# Mutating a nanobody against a Porphyromonas DUF2693 domain-containing protein

The target was a DUF2693 domain-containing protein from Porphyromonas.

Target sequence: MSKTNRIRLSEVMSKAWYLFRTYGTTFSNALKRAWAWFKLRTQMQAGVVEFWFTKSDGTQRQAFGTLRSDLIGEVKGGERKHYEHLQTYWDTEKQDFRCFKLINLAI

Starting nanobody, numbered sequentially rather than by an antibody scheme: DVQLVESGGGLVQPGGSLRLSCAASGDFSGKNVVGWYRQAPGKQRELVATILGVIIAGYADSVKGRFTISRDNAKNTVYLQMNSLRPEDTAVYYCNAMNILSLSDDDDYWGQGTLVTVSS

Backbone model:
Amino acid sequence: MSKTNRIRLSEVMSKAWYLFRTYGTTFSNALKRAWAWFKLRTQMQAGVVEFWFTKSDGTQRQAFGTLRSDLIGEVKGGERKHYEHLQTYWDTEKQDFRCFKLINLAI
Amino acid sequence: DVQLVESGGGLVQPGGSLRLSCAASGDFSGKNVVGWYRQAPGKQRELVATILGVIIAGYADSVKGRFTISRDNAKNTVYLQMNSLRPEDTAVYYCNAMNILSLSDDDDYWGQGTLVTVSS
Repeated sequence: MSKTNRIRLSEVMSKAWYLFRTYGTTFSNALKRAWAWFKLRTQMQAGVVEFWFTKSDGTQRQAFGTLRSDLIGEVKGGERKHYEHLQTYWDTEKQDFRCFKLINLAI
Repeated sequence: DVQLVESGGGLVQPGGSLRLSCAASGDFSGKNVVGWYRQAPGKQRELVATILGVIIAGYADSVKGRFTISRDNAKNTVYLQMNSLRPEDTAVYYCNAMNILSLSDDDDYWGQGTLVTVSS
């Protein structure tokens, strides 16, 4: 296993244990969510990605998001904080940063 | 299909050590995540340790520093080395195998369990 792949898989495993401890889900579900999140984040670093997540009201939201700096538009507001349970992304339709809970990412 | 058989359980004094084995038969190559779980009498099954591939391990806080999970692909076997055992470690220990790429719980495989008793 390459050093780079080991680092990536270590991050996935660490996130899976975090989700498992935080939400009381099965480890299988936590691992699947962590893997889906890792793939999505990696894709968003390369471009704009279509994905879905469950909103707090239970409805599914379609989003088109990116983390690639040259695709991020005019930033409004102040400093963004990192939260371990959330993934922040630039929403290309809303032209602003949005976030979703990792556990709510649609597979 | 994969069949998992745990072994290595037994009666041990507090402070002692045991090594559990989870031996696999069938196609184990696709099962890249293996976990050890335990269930004490009257309690819910709890996750103890996981290994992804042969190197990437995770542990419950209650066993960190005392238990070590490892995997030997040549023998199709995953181990749980348990040191500094305590009475509260008494449980039936189960191994579980899954594919990280699977979206279905139907691909999860469980062994029959092996009993560990830690008592004076």

All structures and binding outcomes below were computed, and none were measured.

## T50M, Y59F and I100Y

Together, T50M, Y59F and I100Y greatly reduced predicted affinity for the target. In the binder's CDR2, Thr50 had packed against target Met13, Trp17 and Phe27 and hydrogen-bonded to Trp17, while the Tyr59 backbone bonded to target Arg21. In CDR3, Ile100 had rested on target Leu31 and Trp35. The variant could not be placed reliably on the target. Crowding by the larger side chains at 50 and 100 was plausible, but no single mutation could be blamed.

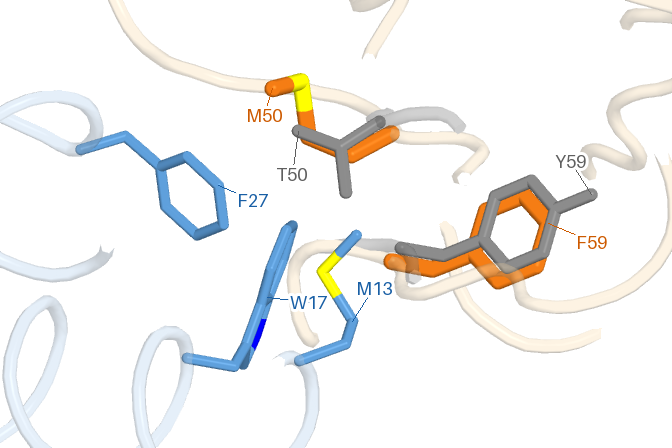
T50M and Y59F near target Met13, Trp17 and Phe27, with old side chains in gray, new ones in orange and target residues in blue. Dashes in these pictures mark polar contacts in a single prediction; only those that persist from model to model count as bonds in the text.

## S102L

The model indicated that S102L left the strength of the interface about the same. Binder Ser102, in CDR3, only grazed target Lys32, and leucine made no lasting contact. The added hydrophobic surface apparently found nothing to cover, and serine was retained.

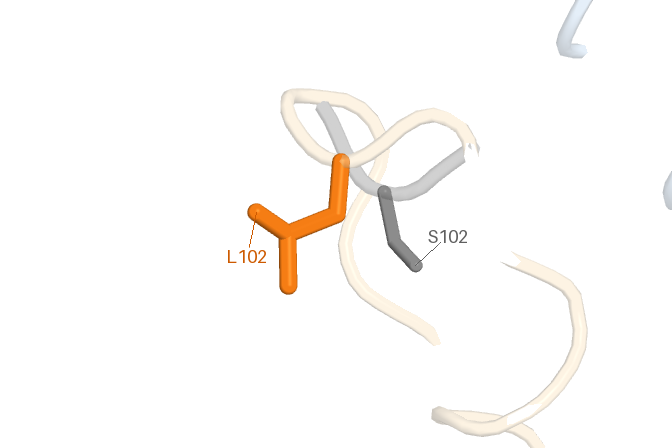
S102L, with no target residue near enough to be drawn.

## S102Y

For the S102Y variant, predicted affinity held roughly steady. Tyrosine also failed to engage the target, although neighboring binder Leu103 shifted from target Ile107 to Leu31 and Lys32. Position 102 seemed to contribute little, and the parent sequence, the best design so far, was unchanged.

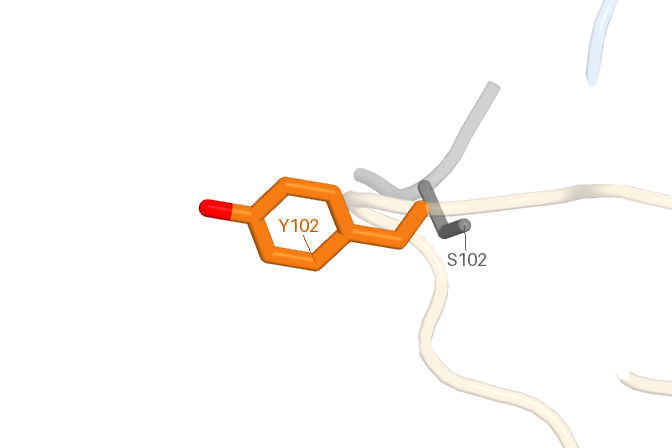
S102Y, with no target residue within drawing range.

## D105V

Introducing D105V gave no clear shift in predicted binding. Binder Asp105, in CDR3, had formed a hydrogen bond to target Ser28 and a salt bridge with Lys32, whereas valine merely brushed Lys32. Such polar pairs can be worth little because water competes for both partners, which may have been the case here. Aspartate was kept.

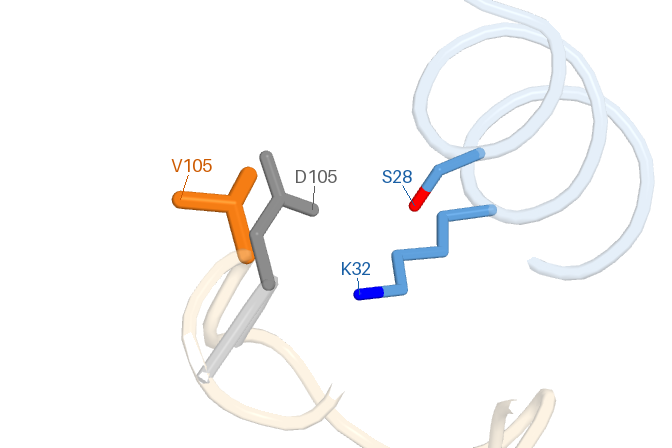
D105V beside target Ser28 and Lys32.

## G58Y

The G58Y substitution enhanced predicted affinity. Binder Gly58, in CDR2, had scarcely reached target Trp17, but tyrosine packed against both Met13 and Trp17, one helical turn apart. Its ring probably covered hydrophobic surface that glycine had left open.

Other contacts adjusted as well. Binder Val33 moved from target Leu31 to Met13, and Ile100 gained target Leu9 and Val12. Binder Thr50 lost its hydrogen bond to target Trp17, and Ile55 left target Arg6. This variant became the parent sequence.

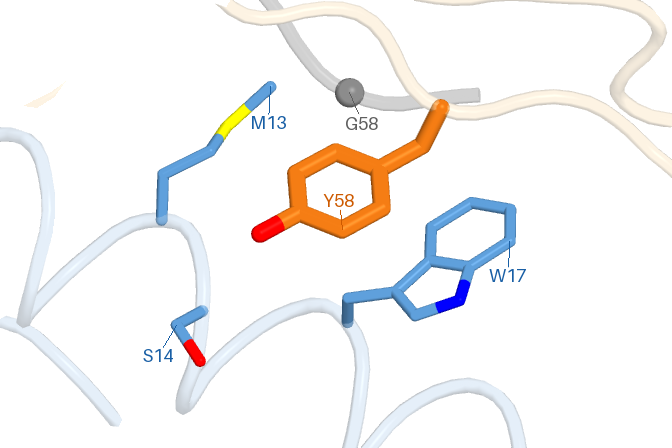
G58Y with target Met13, Ser14 and Trp17.

## Y58V

According to the model, Y58V greatly weakened the interface. Valine still touched target Met13 and Trp17, but binder Thr50 lost its packing on Trp17 and Val33 returned from target Met13 to Leu31. A short, branched side chain probably could not reproduce the broad face of a ring, even against the same partners. Tyr58 was retained.

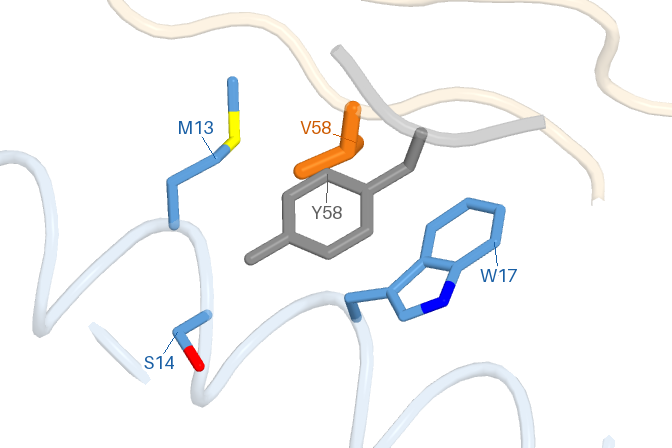
Y58V with target Met13, Ser14 and Trp17.

## Y59F, L103M and S104N

For the variant combining Y59F, L103M and S104N, predicted affinity declined. Binder positions 59 and 104 only skimmed target Trp17 and Lys32, respectively, both before and after mutation. In CDR3, Leu103 had packed against target Lys32 and Trp35, whereas methionine made just glancing contact with Lys32 and Ile107. That lost packing was a plausible cause, though it was not tested separately. None of these mutations was kept.

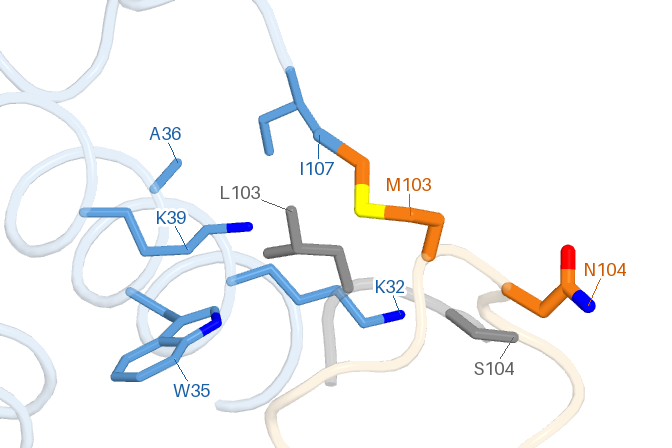
L103M and S104N near target Lys32, Trp35, Ala36, Lys39 and Ile107.

## I55D

Introducing I55D brought an improvement in predicted binding. Neither isoleucine nor aspartate at this CDR2 position held a steady contact with the target, and the only gain was binder Leu52 packing on target Ser10. The contacts therefore did not readily explain the result. Replacing an unused hydrophobic group with a negative charge may have suited the vicinity of target Arg6. Asp55 joined Tyr58 in the parent sequence.

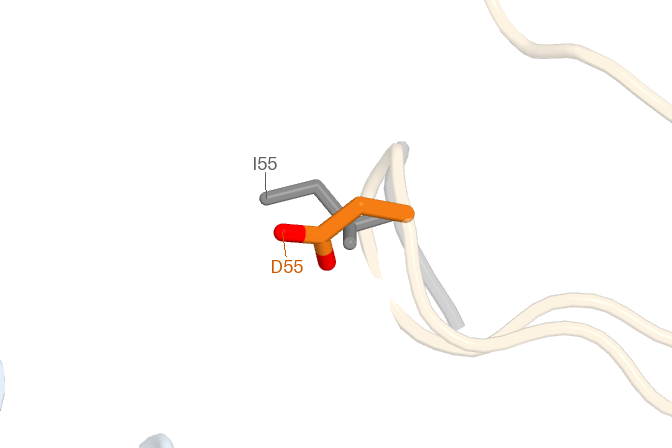
I55D, with no target residue close enough to appear.

## G30D

The G30D substitution was essentially neutral with respect to predicted affinity. Neither glycine nor aspartate at this CDR1 position made a persistent contact with the target, so the new charge apparently had no partner. The parent sequence stayed as it was.

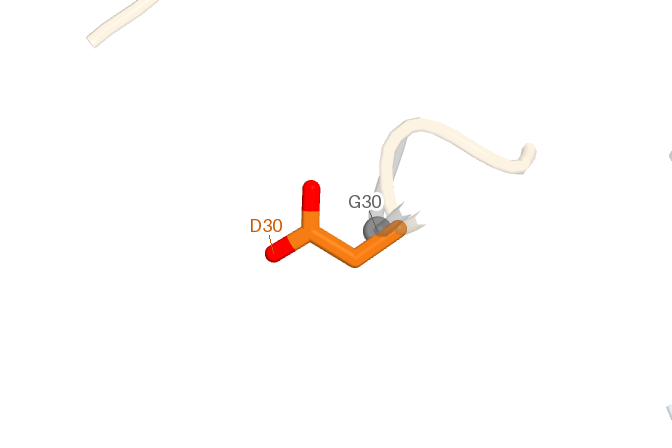
G30D, with no target residue near enough to be shown.

## T50Y

The model indicated that T50Y severely weakened the interface. Binder Thr50 had sat against target Met13, Trp17 and Phe27, and with tyrosine no dependable binding orientation emerged. A space that accommodated threonine was probably too tight for a ring, a reading also consistent with the earlier variant containing T50M. Threonine was kept.

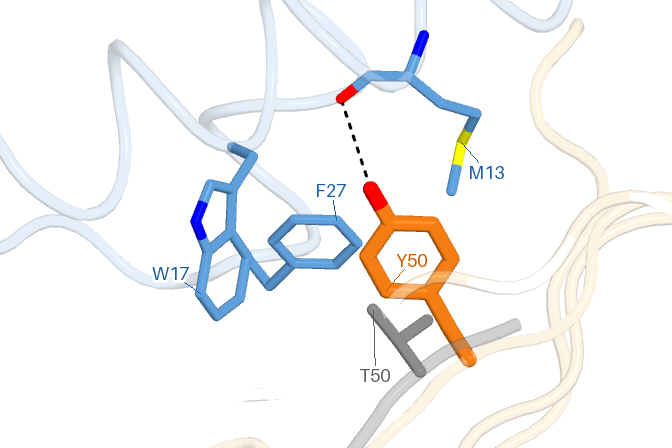
T50Y among target Met13, Trp17 and Phe27.

## V33G

For the V33G variant, predicted affinity fell sharply. Binder Val33, in CDR1, had packed on target Met13, and without its side chain the model found no convincing complex. Glycine may have left a hydrophobic cavity, loosened the binder's backbone, or both. Valine remained.

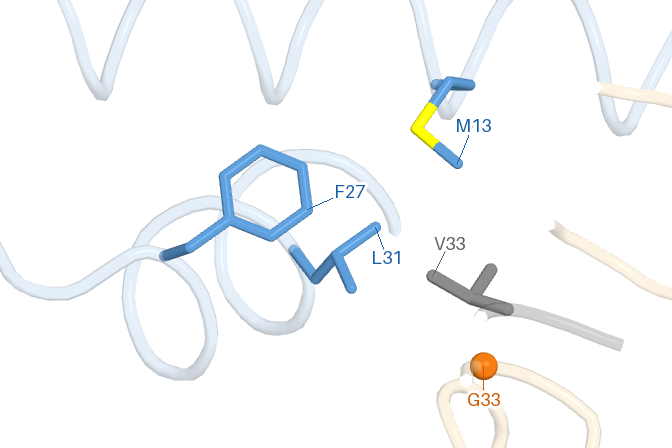
V33G with target Met13, Phe27 and Leu31.

## L52N

Introducing L52N produced a large decline in predicted binding. Binder Leu52, in CDR2, had covered target Leu9, Ser10 and Met13, whereas the variant's position on the target was uncertain. Asparagine is close to leucine in size, but its amide is costly to bury without hydrogen-bonding partners. This largely greasy patch therefore appeared to need a nonpolar side chain, and leucine was retained.

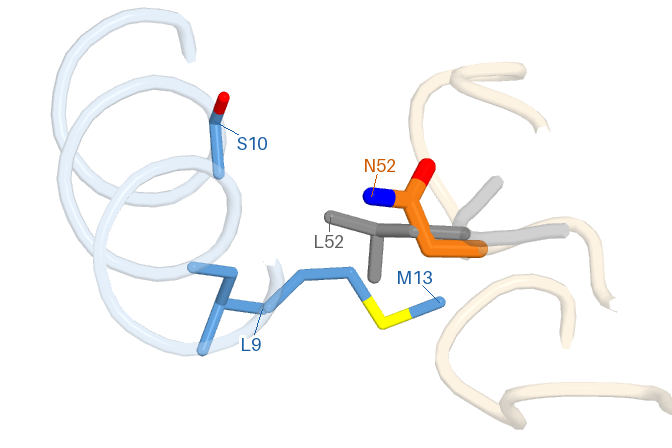
L52N laid onto the parent's pose, beside target Leu9, Ser10 and Met13.

## Y58W

The Y58W substitution reduced predicted affinity. Tryptophan kept the contacts with target Met13 and Trp17, reached Ser10 and Ser14, and hydrogen-bonded to Ser14. Binder Thr50 and Tyr59 also gained hydrogen bonds to the target. However, binder Leu52 lost target Met13, and Met98 lost target Ser28 and Leu31. The larger ring may have improved its own contacts at the expense of packing elsewhere. Tyr58 stayed.

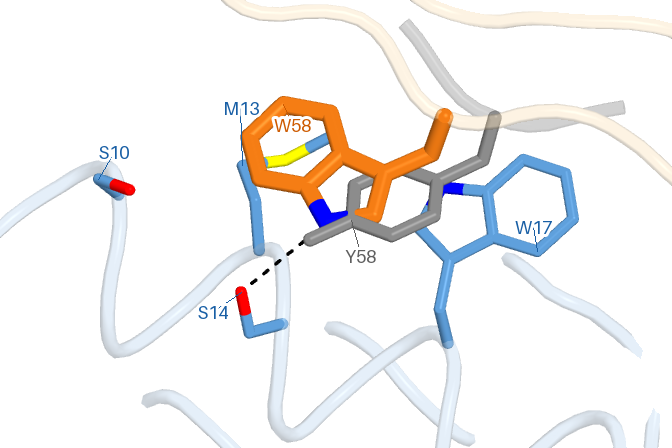
Y58W against target Ser10, Met13, Ser14 and Trp17.

## L52K, Y59W and M98I

In the model, L52K, Y59W and M98I together greatly weakened the interface. Binder Leu52 had packed on target Leu9, Ser10 and Met13, and Tyr59 had lightly touched target Trp17. In CDR3, Met98 had lain against target Phe27, Ser28 and Leu31. No reliable complex was obtained for the variant. A charge at 52 may have been unwelcome for much the same reason as asparagine, but the other mutations could also have contributed. All were discarded.

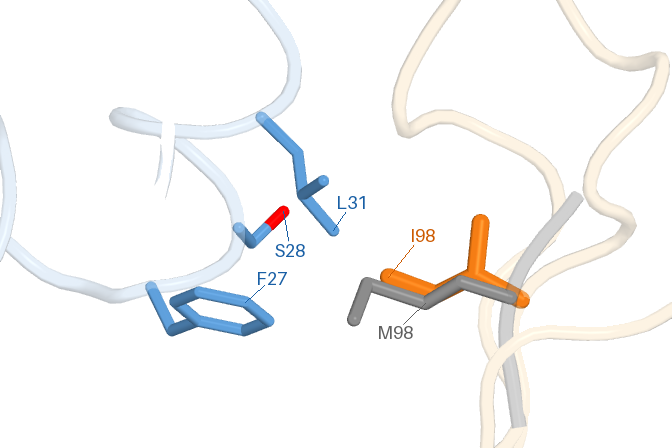
M98I superimposed on the parent's pose, near target Phe27, Ser28 and Leu31.

## Y58M

For the Y58M variant, predicted affinity declined. Methionine packed on target Met13, Ser14 and Trp17, but binder Leu52 lost target Ser10, and the salt bridge from binder Asp61 to target Arg21 disappeared. Tyrosine was kept, having now outperformed glycine, valine, tryptophan and methionine. The series suggested that a flat ring of moderate size fitted best.

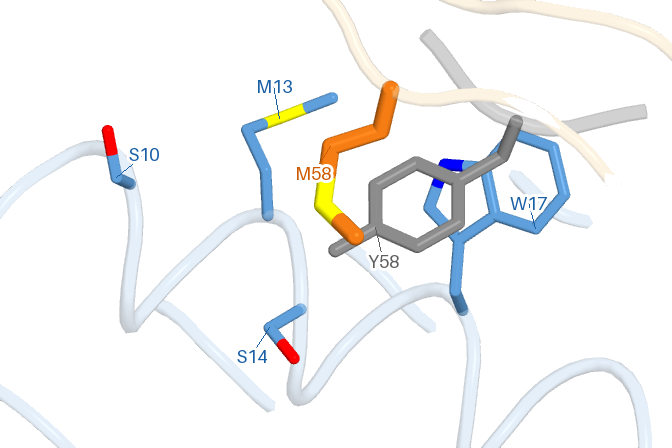
Y58M against target Ser10, Met13, Ser14 and Trp17.

## G30D, N32T and L101M

Introducing G30D, N32T and L101M together gave an improvement in predicted binding. In CDR1, Asp30 now packed on target Met1 and hydrogen-bonded to its backbone, while Thr32 gave up the faint contact of Asn32 with target Leu9. In CDR3, Met101 preserved leucine's packing on target Leu9 and Trp35 and its backbone hydrogen bond to Trp35.

Elsewhere, binder Thr50 regained its hydrogen bond to target Trp17 but lost packing on Met13, which binder Ile56 now touched. Binder Val33 also reached target Leu31 again. Because G30D alone had been neutral, the gain seemed to require at least one of its companions, but the credit could not be divided further. All three entered the parent sequence.

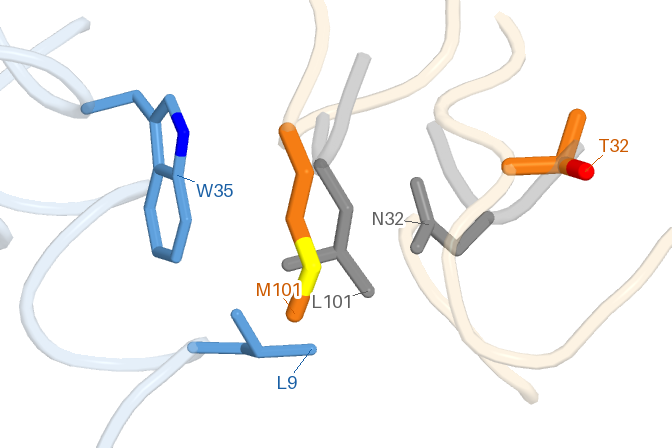
L101M and N32T with target Leu9 and Trp35.

## I100Y

On its own, the I100Y substitution reduced predicted affinity. Binder Ile100 had nestled among target Leu9, Val12, Met13 and Leu31. Tyrosine kept Leu9 and Leu31 and reached Trp35, but lost Val12 and Met13. Binder Asp30 also left target Met1, and Met101 left target Leu9. New hydrogen bonds elsewhere did not compensate, which suggested that this hollow suited a compact aliphatic group. Isoleucine was retained.

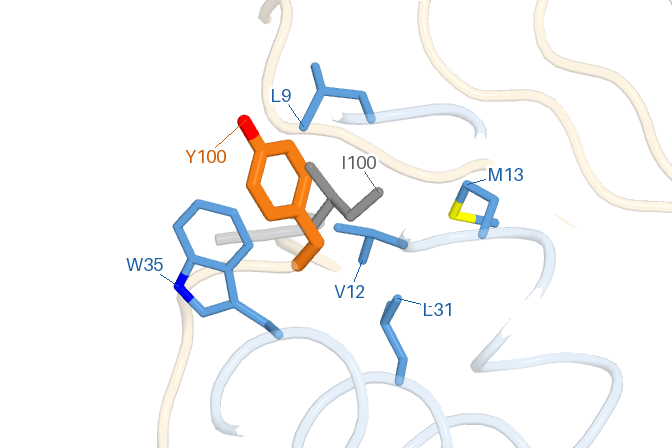
I100Y among target Leu9, Val12, Met13, Leu31 and Trp35.

## V33Y

The model indicated that V33Y greatly weakened the interface. Binder Val33 had packed on target Met13 and Leu31, whereas tyrosine contacted Phe27 and Leu31. Binder Met98 lost target Phe27, Ile100 lost target Leu9, and Asp30 lost its hydrogen bond to target Met1. The ring probably displaced its neighbors. Together with V33G, this pointed to a narrow size preference, and valine was kept.

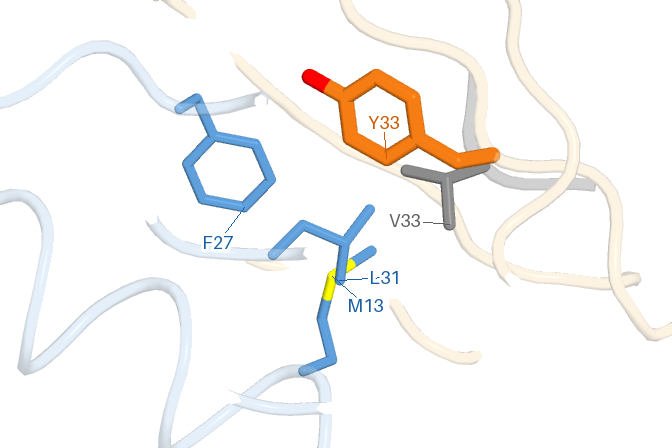
V33Y with target Met13, Phe27 and Leu31.

## The resulting design

The best design carried G30D, N32T, I55D, G58Y and L101M. Its predicted binding was far better than that of the starting nanobody, and its interface was modelled with confidence.

Final sequence: DVQLVESGGGLVQPGGSLRLSCAASGDFSDKTVVGWYRQAPGKQRELVATILGVDIAYYADSVKGRFTISRDNAKNTVYLQMNSLRPEDTAVYYCNAMNIMSLSDDDDYWGQGTLVTVSS

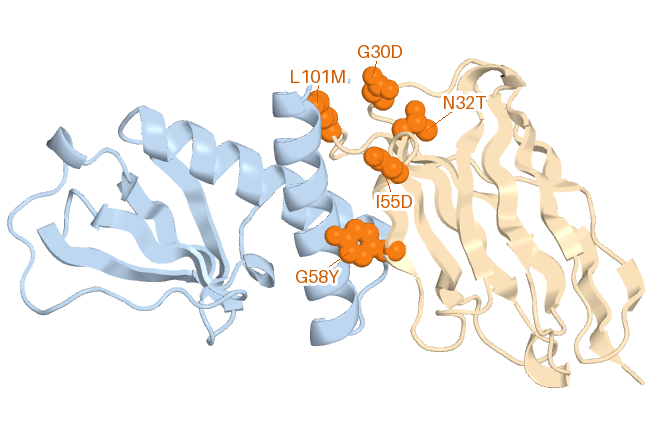
The whole final complex, with the target in pale blue, the binder in pale orange and side chains that differ from the start as orange spheres.

## What the predictions favored

The predictions favored close hydrophobic packing on the helical surface formed by target Leu9, Val12, Met13, Trp17, Phe27, Leu31 and Trp35. The binder did best with a small aliphatic valine at 33, a compact threonine at 50, a nonpolar leucine at 52, a tyrosine ring at 58 and a branched isoleucine at 100. Binder Leu47, Ile56, Met98, Met101 and Leu103 extended this packing, although none was tested alone.

At the margins, aspartate was preferred to isoleucine at binder position 55, and in the final model it formed a salt bridge with target Arg6. Binder Asp30 was favored only in company with Thr32 and Met101. Positions 102 and 105 tolerated the replacements tried.

The changes to avoid were bulky rings at 33, 50 or 100, loss of the side chain at 33, and polar groups at 52. Additional contacts, even hydrogen bonds, did not ensure better predicted binding when the surrounding packing was disturbed.